The starting design is a 122-residue nanobody set against a RelE/ParE family toxin from Holophagaceae, part of a type II toxin-antitoxin system.

Target sequence: MATLKILFTDRALREMREILGFIAQDNPGAASDLAEQIMKSLDNKARFPKSGRRIPEAPDHPARELILPPCRIFYSMNEKALHVLGLIRSEQQFLLSRLGH

Starting nanobody: QVQLVETGGGLVQAGGSLRLSCAASGNFFLIFSMGWYRQAPGKQRELVAAIIGSRRIDYADSVQGRFTISRDNAKNAVYLQMNSLTPEDTAVYFCNARVLRLGREPTYLEYWGQGTQVTVSS

The two are predicted to dock like this:
């Protein structure tokens, strides 16, 4: 199977930096571990992009989610790329605007 | 741009010890792994030891039990304690770092130090 290129939106980049930066203040090693887990999980979705489930709060939206505690990661795909749309911690409220309309 | 600065190489008698140090500096988001490779004359560069993430450590079979890798996260530095050295450990030792650079297209970048000579005499 072809592996899609992974592209981050500006929102997803800010959100990833915020989550990892907060962790890194007290535990740089844990931030590095989570970053590795995030990128490894995204590589898996780049190989199998339809394996993520639809977003329960927005089931009609074509974006999918990847659950990687403590994070929920939102992505979409086309034939060229997997687009990371946003990341939240699991306790954060989901907002449809996060998916970019 | 990331720079890796190695120290601690030199000449030592067989059975002796050395400690190598490598510090990373520059502009990066996160260091994914740091480690040591070595290259003896006429041979290919080979992994010696690496730390991946917070606690995953890989050692080459030939150094298991004799070498210990450790990391100082505050300094972005990695250390290689080499005990029970033999002439077969003679090589140039290179620090390696793999960093994650975030951007629209995230990239893993690999950086190498200049190398430090370790010579073990019989």
């Amino acid at each position: 199977m072809a592996t899609l290129k992974i592209l981050f939106t500006d929102r997803a980049l800010r959100e990833m930096r915020e989550i990892l930066g907060f962790i890194a203040q007290d535990n740089p090693g844990a931030a590095s571990d989570l970053a590795e887990q995030i990128m490894k999980s995204l590589d898996n979705k780049a190989r199998f992009p339809k394996s993520g489930r639809r977003i329960p709060e927005a089931p009609d939206h074509p974006a999918r989610e990847l659950i990687l505690p403590p994070c929920r990661i939102f992505y979409s795909m086309n034939e060229k790329a997997l687009h990371v749309l946003g990341l939240i911690r699991s306790e954060q409220q989901f907002l449809l605007s996060r998916l970019g309309h | 741009q990331v720079q890796l600065v190695e120290t601690g190489g030199g000449l030592v008698q067989a059975g002796g010890s050395l400690r190598l140090s490598c510090a990373a500096s520059g502009n990066f988001f996160l260091i994914f792994s740091m480690g040591w490779y070595r290259q003896a004359p006429g041979k290919q560069r080979e992994l010696v030891a690496a730390i991946i993430g917070s606690r995953r450590i890989d050692y080459a079979d030939s150094v298991q039990g004799r070498f210990t890798i450790s990391r100082d996260n505050a300094k972005n530095a990695v250390y290689l304690q080499m005990n029970s050295l033999t002439p077969e450990d003679t090589a140039v030792y290179f620090c390696n770092a793999r960093v994650l650079r975030l951007g629209r297209e995230p990239t893993y970048l690999e950086y190498w130090g200049q190398g430090t000579q370790v010579t073990v005499s019989s």

Numbering runs sequentially along each chain, with no antibody scheme. All the structures and binding outcomes here are computed, and none is measured.

The nanobody lies across a helical face of the toxin and a neighboring strand. In CDR1, F29 and L30 meet the target's R17, L20 and A31, while I31 and F32 reach its S32 and E36. S54 of CDR2 hydrogen bonds to the target's D33, and framework N73 rests on its P28. From CDR3, L102 sits against the target's L13, M16 and R17, and R104 to Y108 run past its K5, L7, F8 and M39. Each variant is built on the best design so far, the template.

The first variant combines F to I at position 28, which has no steady target contact, with G to T at position 103, which grazes the target's F8 and L13. Swap these in and the nanobody is predicted to bind more strongly, so both enter the template. Their contacts hardly change, though binder L30 now also leans on target S32. Threonine may stiffen CDR3, but neither replacement can be credited alone.

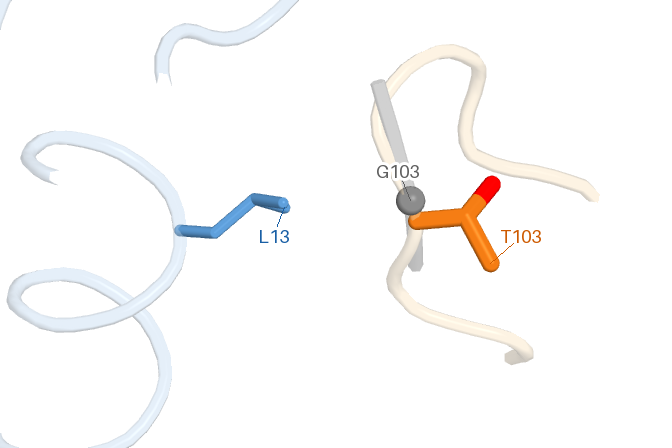
G to T at position 103 beside target L13, with the old side chain gray, the new one orange and the target blue. Only one of the repeated predictions is pictured each time, with dashes for its possible hydrogen bonds; some don't hold up in repeat predictions, and the text doesn't count them.

Next is L to M at position 100, where leucine just brushes the target's A35. The predicted effect on binding is neutral, and leucine stays. Methionine reaches the target's M16, A35 and M39, but its greater flexibility may offset the extra packing.

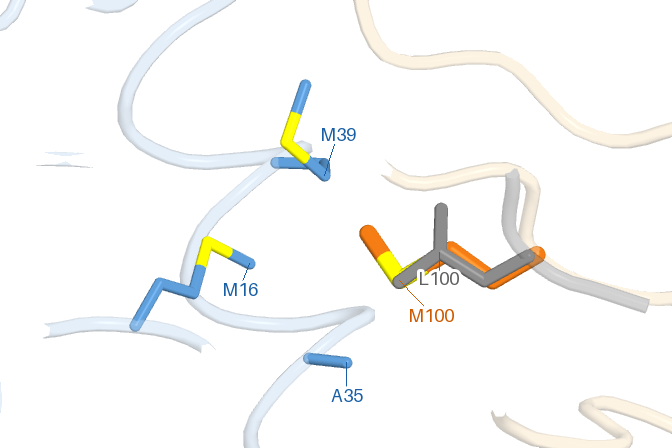
L to M at position 100, with target M16, A35 and M39.

L to Q at position 102 replaces a residue nestled against the target's L13, M16 and R17, with a backbone hydrogen bond to R17. This leaves the modelled hold much looser, and the nanobody can no longer be placed reliably. A polar amide probably suits this greasy patch poorly.

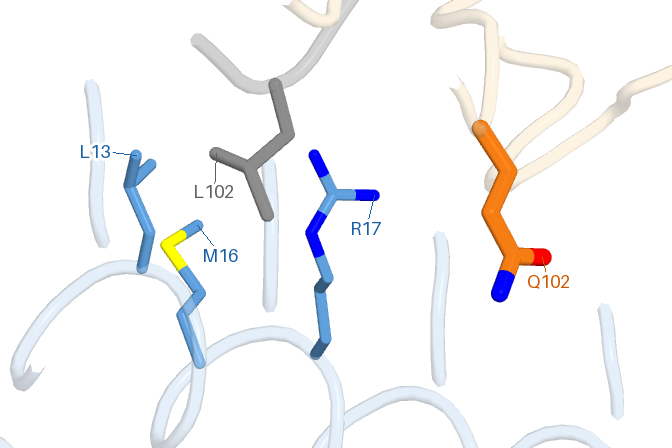
L to Q at position 102, laid onto the earlier design's pose, with target L13, M16 and R17.

The following variant pairs L to P at that same position 102 with S to N at position 54, where serine touches the target's G29 and hydrogen bonds to D33. It should bind far less avidly than the template, and no dependable pose emerges. Proline constrains the backbone and asparagine changes the hydrogen-bond geometry, so either could be responsible.

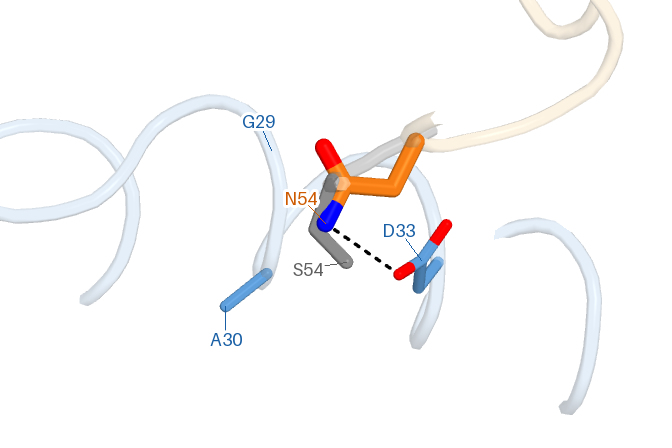
S to N at position 54, with target G29, A30 and D33.

Y to H at position 108 alters a ring in light contact with the target's A35, E36 and M39. All told, this variant is predicted to bind no differently, and it is set aside. Histidine makes no steady contact, which suggests that tyrosine contributes little.

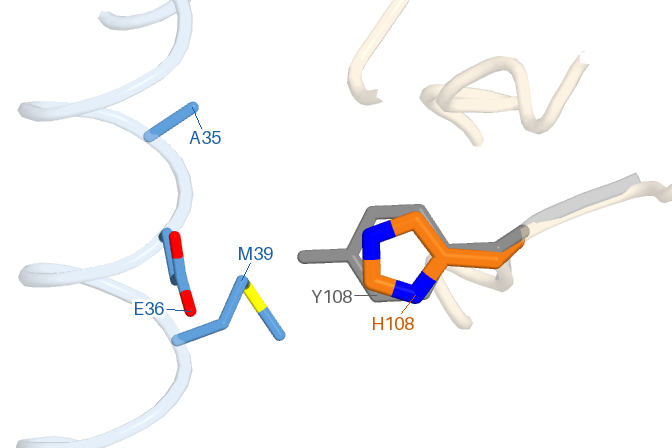
Y to H at position 108, with target A35, E36 and M39.

With L to W at position 102, the leucine against target L13, M16 and R17 becomes a large aromatic. Predicted binding deteriorates, and the pose is uncertain. Tryptophan is hydrophobic too, so size and shape apparently matter here as well.

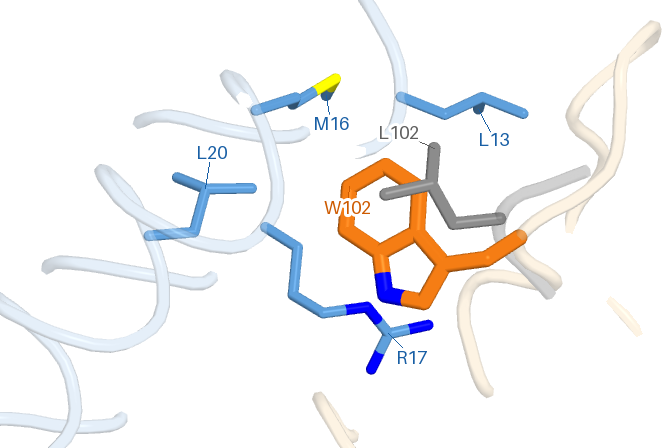
L to W at position 102, with target L13, M16, R17 and L20.

Put in L to T at position 100, at the edge of the target's A35, and the computed binding ends up much weaker, with no trustworthy placement. Leucine's slight contact does not explain so large a loss. A short, polar, beta-branched residue may fail to support the loop as leucine and methionine do.

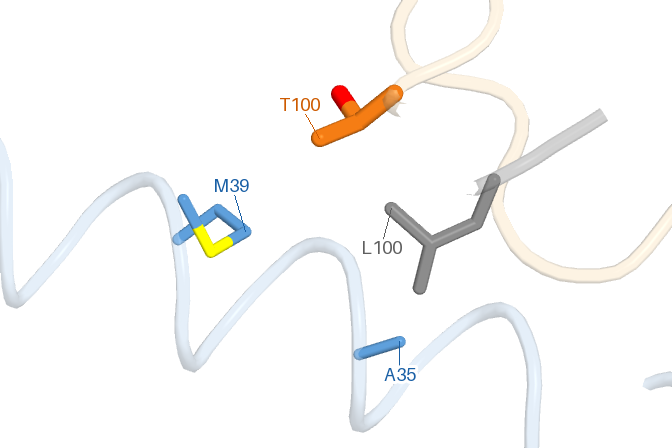
L to T at position 100, with target A35 and M39.

L to A at position 30 comes together with T to Q at position 103. The leucine rests on target A31 and S32, and the threonine skims F8 and L13. The predicted effect is detrimental. Alanine keeps only a faint touch on S32, glutamine adds one on R17, and binder L100 settles against target M39. Lost CDR1 packing is a plausible cause, though the replacements are not separated.

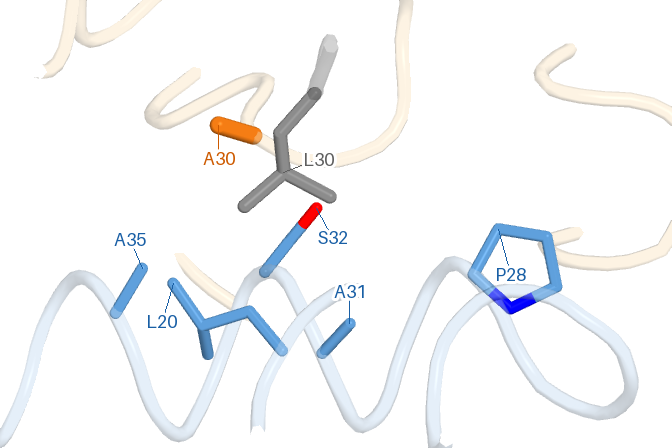
L to A at position 30, with target L20, P28, A31, S32 and A35.

L to Q at position 100 again changes the leucine beside target A35. The modelled grip becomes far looser, and the pose is unresolved. Glutamine is about as long as the tolerated methionine, so polarity looks like the problem.

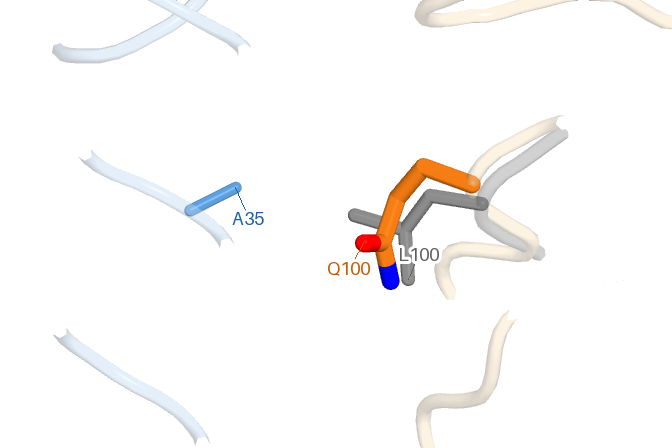
L to Q at position 100, with target A35.

Y to F at position 108 removes the hydroxyl from the ring skimming target A35, E36 and M39. This nanobody should bind more avidly, and it becomes the template. Phenylalanine sits firmly on all of those residues, presumably because a wholly nonpolar ring can settle in without burying a polar group.

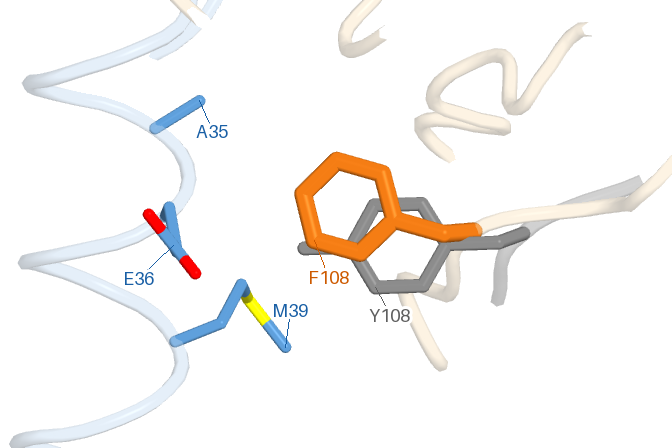
Y to F at position 108, with target A35, E36 and M39.

G to D at position 53 adds a side chain where CDR2 passes close to the target's G29, S32 and D33. Overall, the variant is predicted to bind much more weakly. The aspartate lies near the like charge of D33, and binder S54 loses its packing and hydrogen bonds. Binder R56 gains a salt bridge to D33, but that seems not to make up for repulsion and crowding.

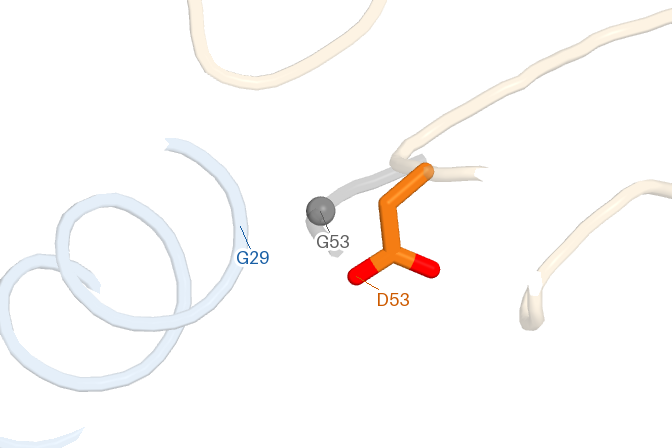
G to D at position 53, with the old binder laid onto the new pose and target G29 drawn.

F to N at position 32 exchanges a ring lying on the target's S32 and E36 for a small amide. Predicted binding improves, and the replacement is carried forward. Asparagine forms hydrogen bonds with target S32, involving both backbone and side chain. This polar stretch of helix seems to prefer a bonding partner to a hydrophobic cover.

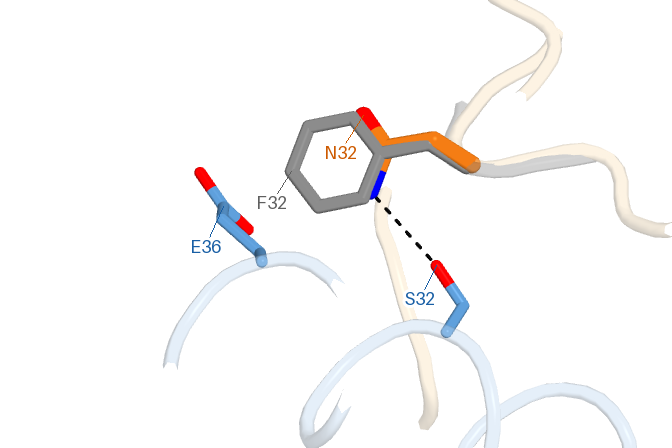
F to N at position 32, with target S32 and E36.

Introduce E to D at position 110, which has no steady target contact, and the model binds just like the template, so glutamate stays. Aspartate makes no contact either. A salt bridge appears between binder R104 and target D10, without evident benefit.

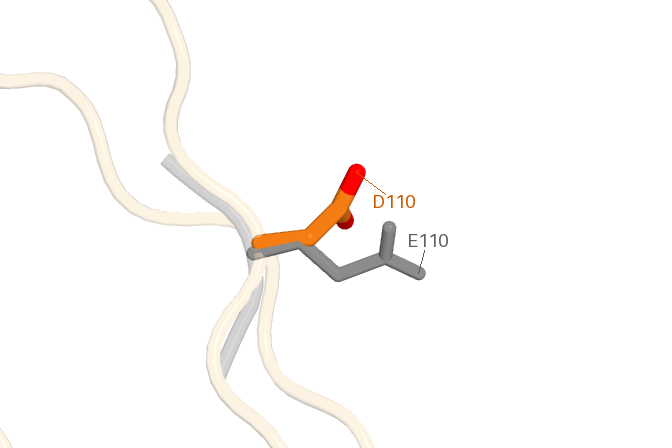
E to D at position 110, with no target residue close enough to draw.

The same E to D at position 110 is then joined by T to S at position 107, another residue without steady contact. The computed effect is neutral, and neither is kept. Both remain off the target, and the bridge from binder R104 to target D10 recurs.

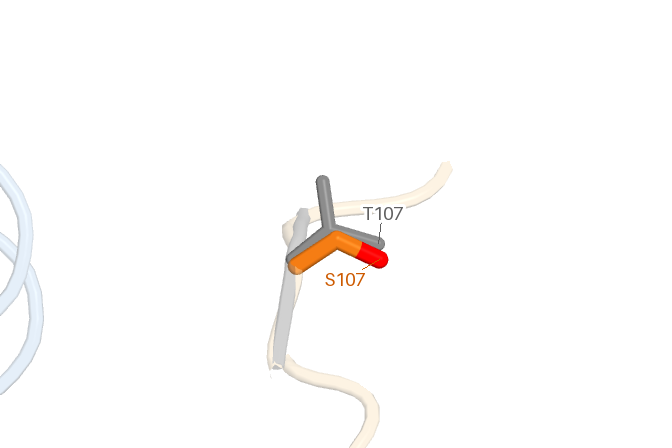
T to S at position 107, with no target residue close enough to draw.

D to E at position 58, in CDR2, is also paired with E to D at position 110, and neither original residue engages the target. The predicted hold stays as it was, as does the template. The new residues make no steady contact, and these conservative changes probably go unnoticed.

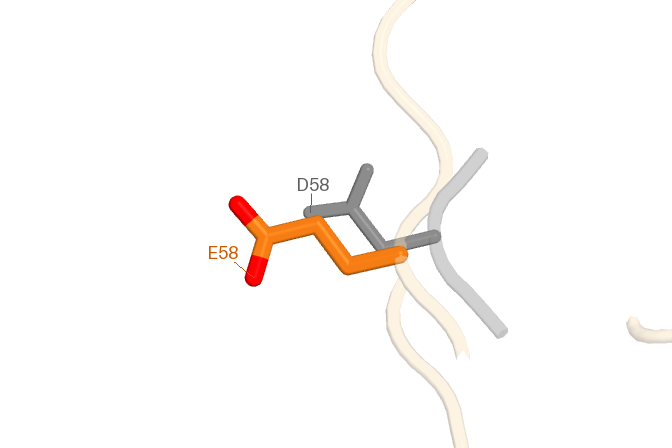
D to E at position 58, with no target residue close enough to draw.

G to A at position 53 places just a methyl group near target G29, S32 and D33. This variant should bind less avidly. Alanine presses on D33, and the bridge from binder R104 to target D10 shows up again. With no charge involved, the loss suggests that space here is tight or that the loop needs glycine's backbone freedom.

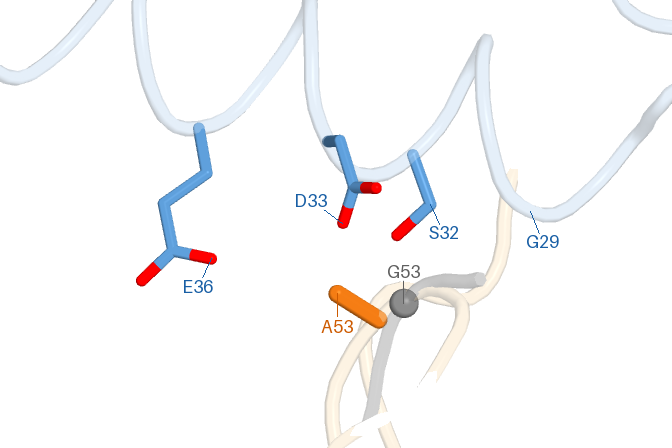
G to A at position 53, with target G29, S32, D33 and E36.

F to M at position 29 is combined with L to P at position 100. The phenylalanine covers target R17, L20 and G21, while the leucine grazes L20 and A35. The pair is predicted to bind far more weakly. Methionine only brushes target L20, G21 and A24, proline makes no steady contact, and binder F108 comes away from A35 and E36. Both loops seem to lose their seating, and the blame cannot be divided.

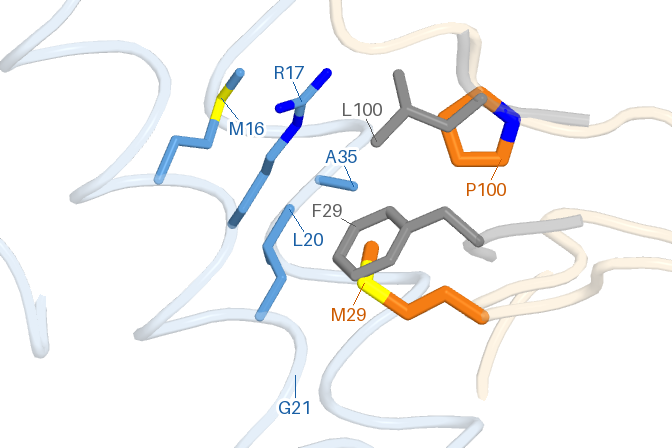
F to M at position 29 and L to P at position 100, with target M16, R17, L20, G21 and A35.

T to G at position 103, lightly touching target F8 and L13, accompanies F to R at position 108, seated on A35, E36 and M39. Predicted binding deteriorates sharply. Glycine still skims the target, but arginine trades the ring's packing for a salt bridge to target D43. Binder N32 loses its hydrogen bonds to target S32, while I31 gains one there and L100 meets M39. Losing the ring probably matters, though a looser loop could contribute.

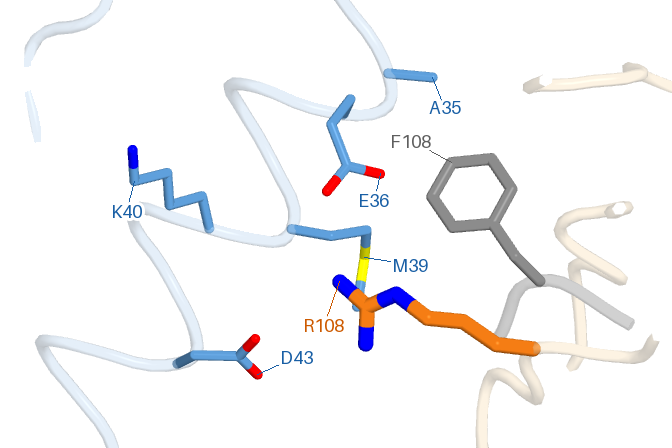
F to R at position 108, with target A35, E36, M39, K40 and D43.

The best design is therefore the template carrying I28, N32, T103 and F108. It is predicted to bind far better than the start, with moderate confidence in the modelled interface.

Final nanobody: QVQLVETGGGLVQAGGSLRLSCAASGNIFLINSMGWYRQAPGKQRELVAAIIGSRRIDYADSVQGRFTISRDNAKNAVYLQMNSLTPEDTAVYFCNARVLRLTREPTFLEYWGQGTQVTVSS

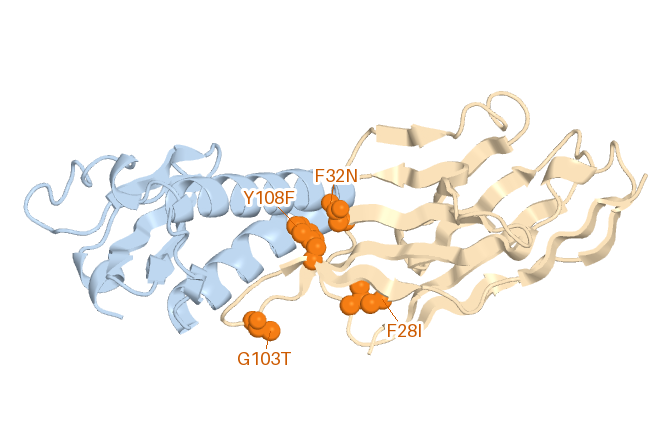
The final complex, with the target pale blue, the binder pale orange and the side chains that differ from the start as orange spheres.

Against this target, the predictions favor well-fitted hydrophobic side chains on the helices: leucine at binder position 102 for target L13, M16 and R17, phenylalanine at 108 for A35, E36 and M39, and leucine or methionine at 100. Binder F29 and L30 look worth keeping, although they are only changed alongside other residues. Around target S32 and D33, the models favor small polar partners, N32 and S54, with glycine at 53. Binder R104 to P106, never varied, hold the target's strand through backbone bonding, packing and a salt bridge from E105 to K5.

The predictions argue against polar residues at binder positions 100 and 102, extra bulk at 102, and a side chain at 53, especially an acidic one. Conservative changes at 58, 107 and 110 offer nothing, and no variant that gains a salt bridge at the cost of existing packing is predicted to come out ahead.